Biochemist: What is the starting design, and how does it sit?

Structural biologist: It is a 122-residue nanobody against a DUF2281 domain-containing protein from Bacteroidota. All structures and binding effects here are predictions, not experimental findings.

Biochemist: The target sequence, possibly a single domain, is: MKGIIRYIKNDICAIELQNTFFVIFEDFLGISDVDDIVSGNLESLGETNIRNESKNMDLVGFLDDIYLNEDEAKEKLKS

The starting nanobody, numbered sequentially rather than by an antibody scheme, is: QVQLVESGGGSVQAGGSLRLSCAASGSGSRPLNNGWYRQAPGKQRELVAAINNIGIISYADFVKGRFTISRDNAKNTVYLQMNSLKPEDTAVYYCKAKFLINPNSDEYYDYWGQGTQVTVSS

The predicted pose of the binder on its target:
Amino acid sequence: MKGIIRYIKNDICAIELQNTFFVIFEDFLGISDVDDIVSGNLESLGETNIRNESKNMDLVGFLDDIYLNEDEAKEKLKS
Amino acid sequence: QVQLVESGGGSVQAGGSLRLSCAASGSGSRPLNNGWYRQAPGKQRELVAAINNIGIISYADFVKGRFTISRDNAKNTVYLQMNSLKPEDTAVYYCKAKFLINPNSDEYYDYWGQGTQVTVSS
Repeated sequence: MKGIIRYIKNDICAIELQNTFFVIFEDFLGISDVDDIVSGNLESLGETNIRNESKNMDLVGFLDDIYLNEDEAKEKLKS
Repeated sequence: QVQLVESGGGSVQAGGSLRLSCAASGSGSRPLNNGWYRQAPGKQRELVAAINNIGIISYADFVKGRFTISRDNAKNTVYLQMNSLKPEDTAVYYCKAKFLINPNSDEYYDYWGQGTQVTVSS
């Protein structure tokens, strides 16, 4: 499953999936940038490893939320 | 004010090794994470390796198996061991550290070193 990082605040990423839903991913290494393409299991909550395809690196982090629309995702980054 | 000082750069033949160090001063706390970046002439700065405050590590594919990032918390120093160096590793290497602005903040600030040159001859 692939997604594009659309928003980041304090290393918390809002990722738009191909199905147009958003997920919230906390990047424990703090290395991702907006517009990076990521891949992996983006539909199971909790600690997970995903791939940053744009940087050719693995990301380690935590999937905090799934099945959000864009407005819900942006609101989650404000908290 | 936090300052980051890189050392250990220099010239080496292809196949050789170098060890870069990045010492942080001016902070009473440890950084949340550290990274090594590099920039060759005419190219964009690119991430090489990263480590966070609990020891989670990632490497870019182009250095995996050749470079090792590590951190000595007692010395507040992060290292990059570079083995099997290639001419394409020639670049200025920068360290980065991310800190909380203060202990009670939810905002982070990035500090960068001034860079150290690594030159690998064929």

Structural biologist: In CDR2, I56 rests on target F28, L29 and V60, while N52 and S58 hydrogen-bond to the backbone of target F28 and D58. CDR1's N33 bonds to target L29's backbone. In the framework, L47 lies against target I31 and M57, and D61 pairs with target R51. In CDR3, K98 forms a salt bridge with target D11, and D106 and Y108 meet target N10.

Biochemist: The first candidate has G28→T in CDR1 and I57→T in CDR2. G28 has no steady contact, and I57 grazes target L29.

Structural biologist: It ranks higher and becomes the running best. Neither threonine adds a contact, though Y108 now reaches target D11. The cause is unclear.

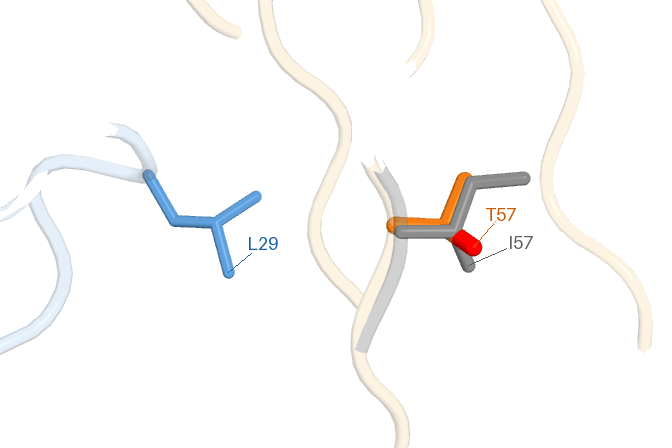
I57→T beside target L29, with the old side chain gray, the new one orange and the target blue. Dashes in these pictures mark polar contacts in a single prediction; the text counts only contacts that most of the models share.

Biochemist: What about N33→F with Y59→Q? N33 now only brushes target D11, L29 and G30, and CDR2's Y59 brushes target N56 and M57.

Structural biologist: That ranks far lower. F33 settles against target L29 and I31, but D106 and Y108 lose their hold around target N10. The ring may displace CDR3.

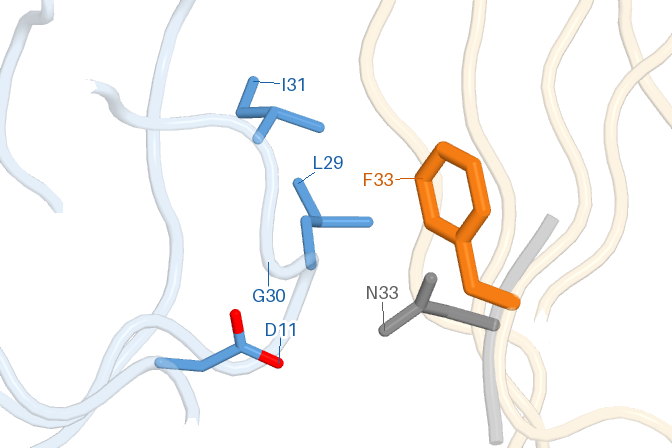
N33→F with target D11, L29, G30 and I31.

Biochemist: Next come I51→V, T57→Y, S58→A and Y108→L. I51 and T57 skim target L29, S58 bonds to target D58, and Y108 lies on target N10 and D11.

Structural biologist: The set is computed to be strongly unfavorable. A58 loses the hydrogen bond and L108 keeps only target N10. Either loss could contribute.

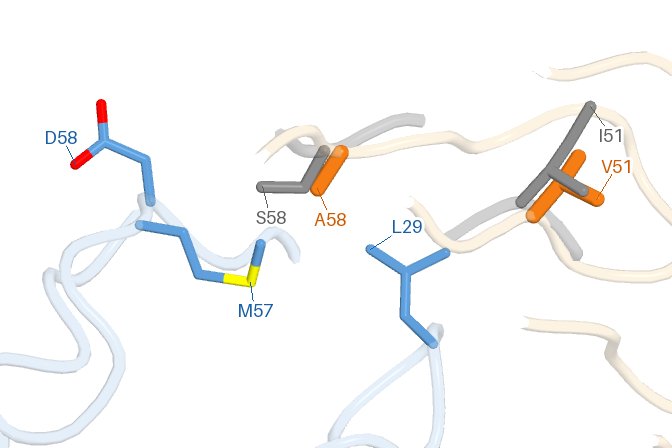
S58→A and I51→V near target L29, M57 and D58.

Biochemist: And N33→W with I56→F? N33 lightly meets target D11, L29 and G30, while I56 sits on target L29 and V60.

Structural biologist: It ranks much lower, with no reliable binding pose. The two large rings may not fit together.

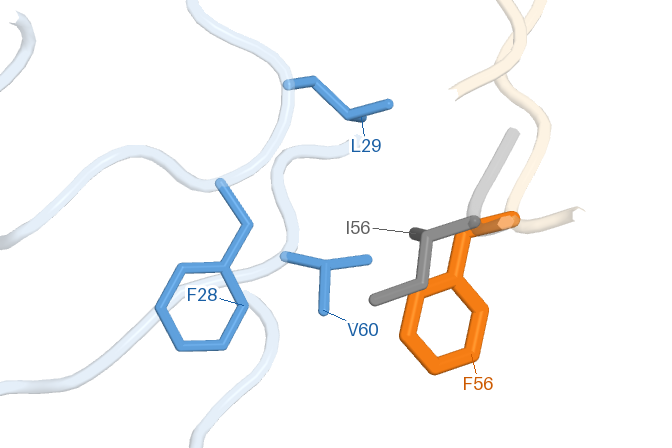
I56→F with target F28, L29 and V60.

Biochemist: I54→R changes a CDR2 residue with no steady contact.

Structural biologist: This is computed to be favorable and joins the running best. R54 lies against target F28, and arginine's long chain and flat, charged tip plausibly suit that aromatic ring.

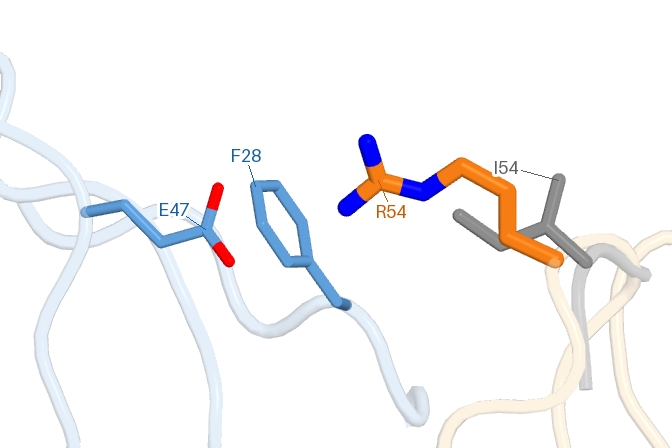
I54→R with target F28 and E47.

Biochemist: How about N33→K and S58→K? N33 now rests on target L29, and S58 bonds to target D58.

Structural biologist: The pair ranks far lower, although K33 forms a salt bridge with target D11. K58 loses the backbone bond, framework A60 leaves target M57, and framework K64 loses a salt bridge to target D58. Those losses may outweigh the gain.

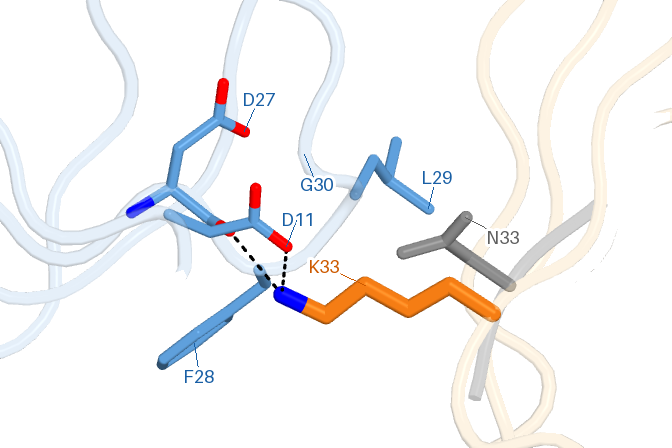
N33→K with target D11, D27, F28, L29 and G30.

Biochemist: Take I51→L, R54→N, Y59→W and D106→N. I51 and Y59 are marginal contacts, R54 touches target F28, and D106 makes a backbone hydrogen bond with target N10.

Structural biologist: Together they rank lower. N54 leaves target F28, N106 loses the bond, and the A60 and K64 contacts disappear, so no single cause stands out.

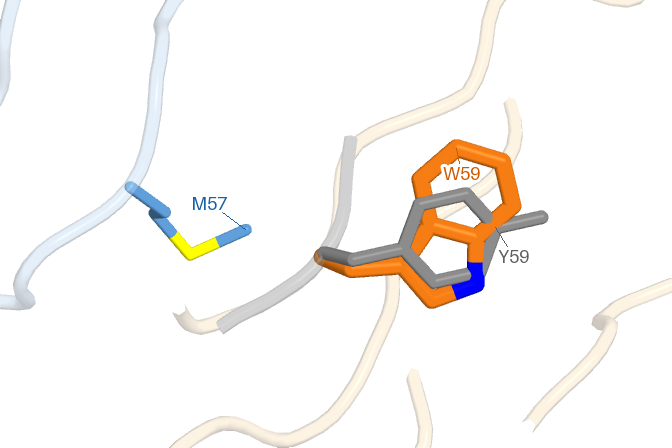
Y59→W near target M57.

Biochemist: What of Y109→E, at a CDR3 position without steady contact?

Structural biologist: The ranking is essentially unchanged, and the running best stays. Glutamate finds no partner either.

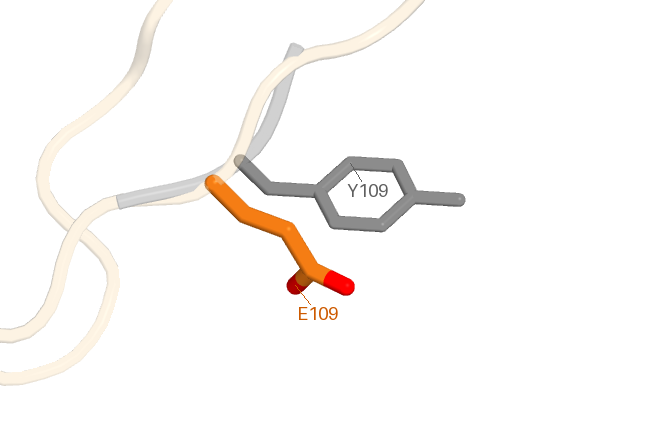
Y109→E, with no target residue close enough to draw.

Biochemist: Then I56→K and S58→H, replacing the contact with target L29 and V60 and the bond to target D58?

Structural biologist: They are computed to be very unfavorable, and no dependable pose emerges. A charge on that hydrophobic patch is probably costly, though histidine may share the blame.

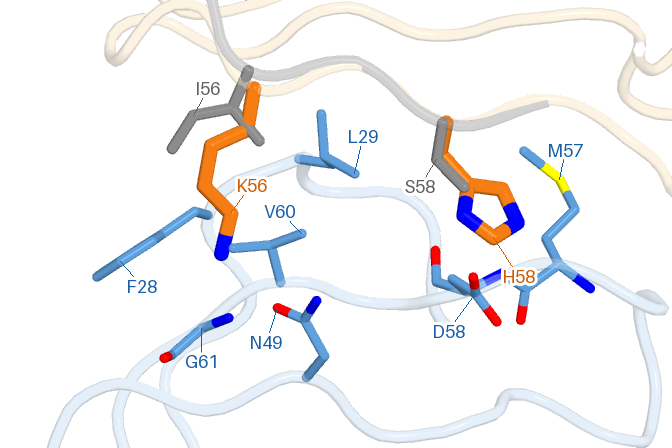
S58→H and I56→K laid onto the earlier pose, near target F28, L29, M57, D58 and V60.

Biochemist: R54→Y and Y108→V alter the residues on target F28 and N10, respectively.

Structural biologist: That candidate ranks lower. Y54 makes no steady contact and the short V108 hardly reaches target N10, which probably weakens both sites.

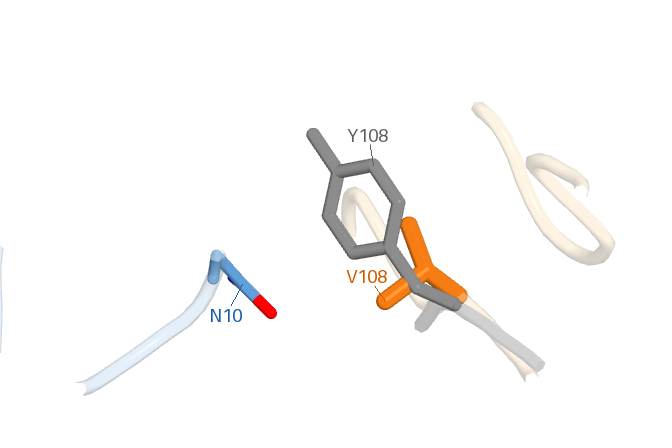
Y108→V beside target N10.

Biochemist: And T28→N, where the threonine has no steady partner?

Structural biologist: It ranks about level and is not kept. Asparagine also stays clear of the target.

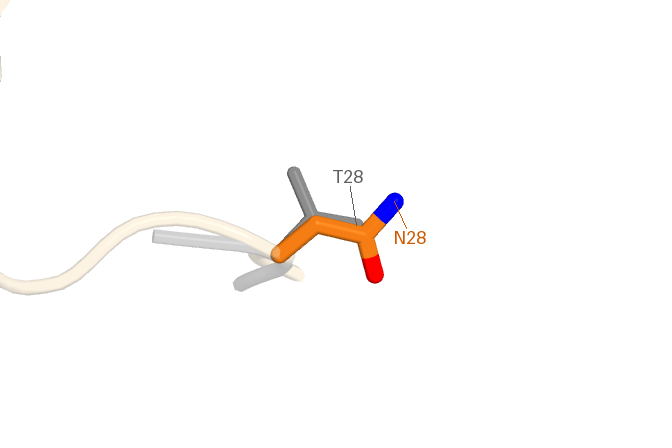
T28→N, with no target residue near enough to show.

Biochemist: I56→A trims the side chain resting on target L29 and V60.

Structural biologist: The change is computed to be unfavorable. Alanine only grazes target L29, which suggests the patch needs more nonpolar surface against it.

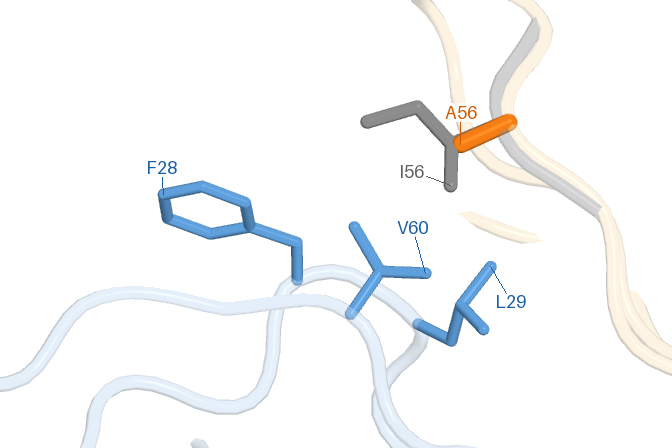
I56→A with target F28, L29 and V60.

Biochemist: Consider T57→W, S58→A, D106→N and Y108→N. T57 skims target L29, S58 bonds to target D58, and the other two hold target N10.

Structural biologist: These rank lower. All four new residues touch only lightly, and the A60 and K64 contacts go. The missing hydrogen bonds are plausible causes.

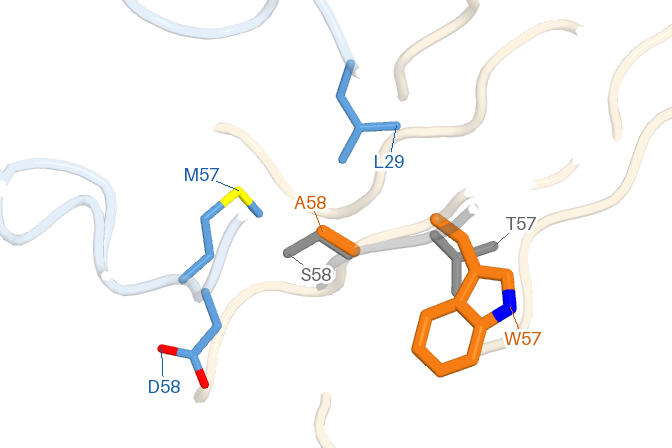
S58→A and T57→W near target L29, M57 and D58.

Biochemist: What does I56→P do to the packing on target L29 and V60?

Structural biologist: It ranks lower. Proline keeps target V60 but loses L29, although CDR3's K96 gains a bond to target G30's backbone. As with alanine, incomplete coverage is the likely cost.

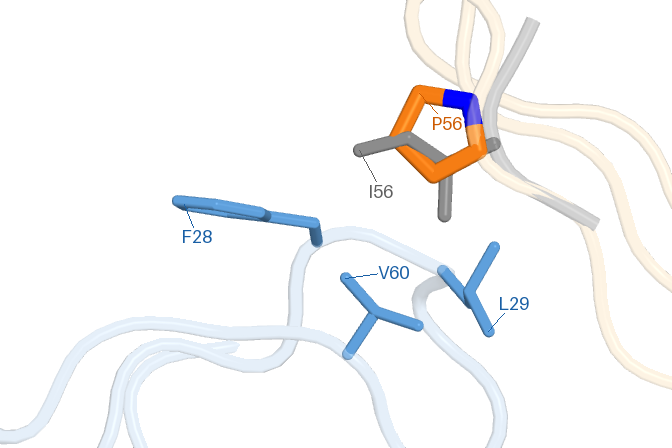
I56→P with target F28, L29 and V60.

Biochemist: Now N33→Y with T57→F. N33 rests on target L29, which T57 just brushes.

Structural biologist: The pair is computed to be unfavorable. Y33 bonds to target D11 and R54 pairs with target E47, but A60 leaves target M57 and D106 loses its bond to target N10. As with F33, a ring here may unsettle CDR3.

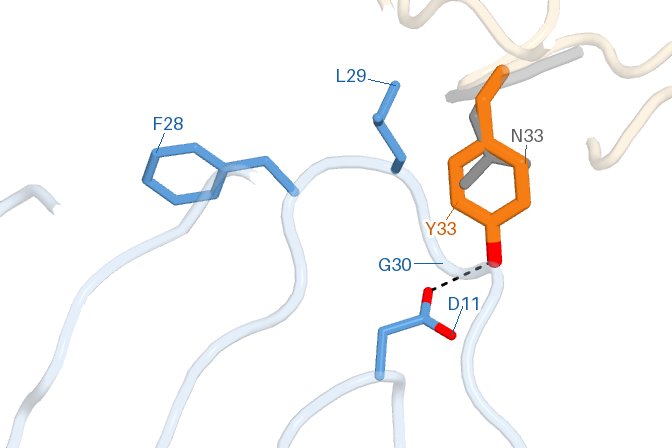
N33→Y with target D11, F28, L29 and G30.

Biochemist: What about S58→G, K98→R, D106→E and Y108→I? S58 bonds to target D58, K98 pairs with target D11, and the other two engage target N10.

Structural biologist: The combination ranks lower. R98 keeps the salt bridge and E106 still bonds to target N10, but G58 loses its bond, I108 hardly touches, and N33 and A60 lose their packing. Preserving the charges appears insufficient.

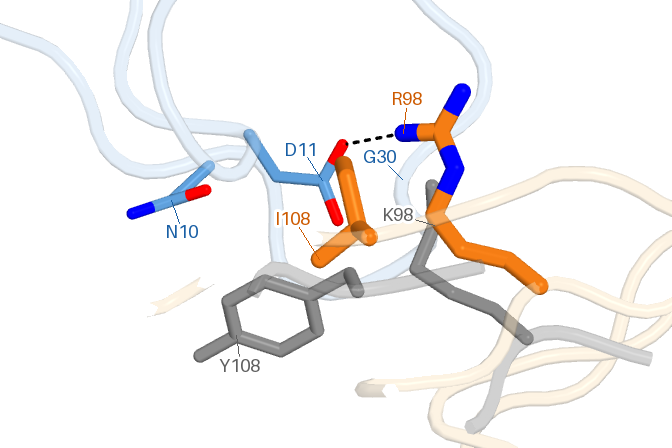
K98→R and Y108→I with target N10, D11 and G30.

Biochemist: Next are N34→E in CDR1 and N104→E, Y108→Q and Y109→E in CDR3. Only Y108 has a steady contact, on target N10.

Structural biologist: This ranks higher, and all four enter the running best. Q108 still lies on target N10, N33 gains a bond to target D11, and K96 bonds to target G30's backbone. The glutamates make no steady contact, so any benefit from them is presumably indirect. Y109→E was neutral alone, and the others cannot be separated.

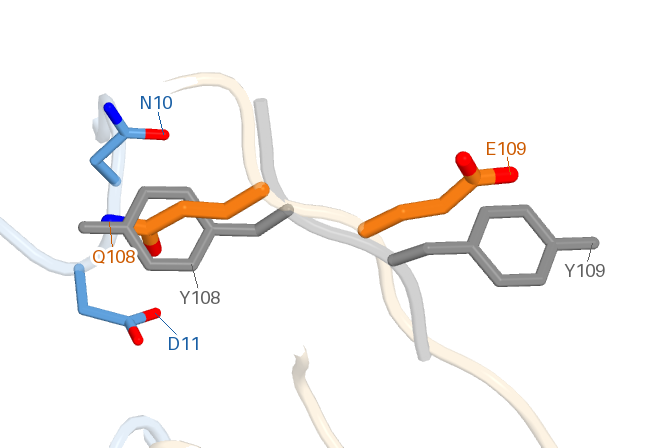
Y108→Q and Y109→E with target N10 and D11.

Biochemist: And N33→R with K98→T? Both old residues engage target D11, and N33 also touches target L29.

Structural biologist: The pair is computed to be roughly neutral and is not kept. T98 loses contact while R33 takes over the salt bridge, so one positive partner for target D11 may substitute for another.

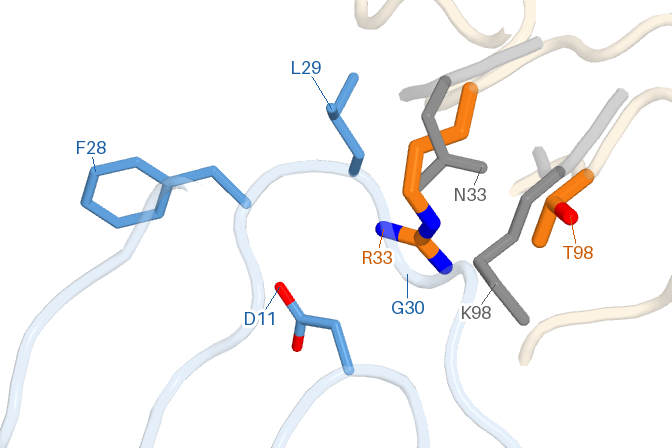
N33→R and K98→T with target D11, F28, L29 and G30.

Biochemist: Then I51→P, I56→K, K98→S and D106→L? I51 skims target L29, I56 covers target L29 and V60, K98 pairs with target D11, and D106 bonds to target N10.

Structural biologist: That ranks far lower, without a trustworthy pose. The side chains behind several anchors go at once, and proline may distort CDR2.

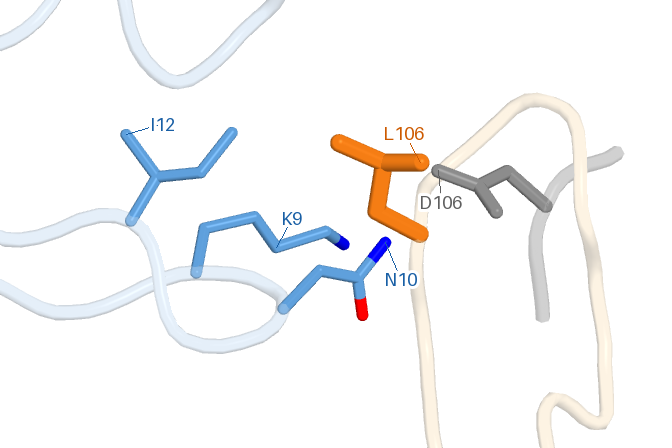
D106→L laid onto the earlier pose, near target K9, N10 and I12.

Biochemist: Which design is best overall?

Structural biologist: The one carrying G28→T, N34→E, I54→R, I57→T, N104→E, Y108→Q and Y109→E. It ranks far higher than the start, with a confidently predicted interface.

Its sequence is: QVQLVESGGGSVQAGGSLRLSCAASGSTSRPLNEGWYRQAPGKQRELVAAINNRGITSYADFVKGRFTISRDNAKNTVYLQMNSLKPEDTAVYYCKAKFLINPESDEQEDYWGQGTQVTVSS

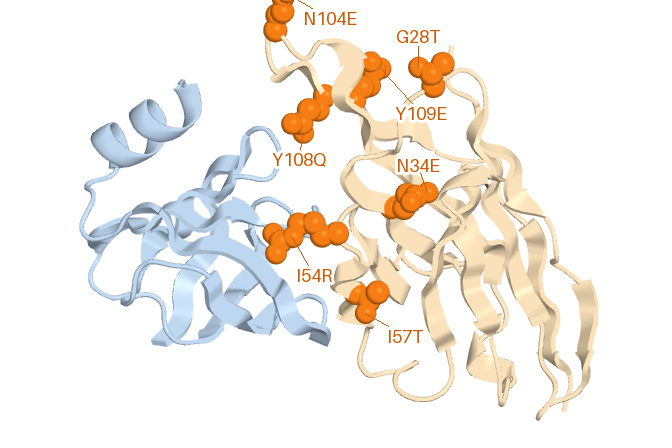
The final complex, with the target pale blue, the nanobody pale orange and the changed side chains as orange spheres.

Biochemist: So what does this target want from a binder?

Structural biologist: The predictions favor a medium-sized hydrophobic residue, I56, on target L29 and V60, and arginine at binder position 54 against target F28. They favor a small polar S58 bonding to target D58's backbone, a positive partner such as K98 for target D11, and D106 with Q108 at target N10. N33, N52, K96 and the framework's L47, D61 and K64 complete the interface, although the last five were never varied.

They argue against shortening the binder's I56. Candidates that put lysine or phenylalanine there, replace S58 or D106, or place an aromatic ring at binder position 33 also rank lower, though each carries other changes too.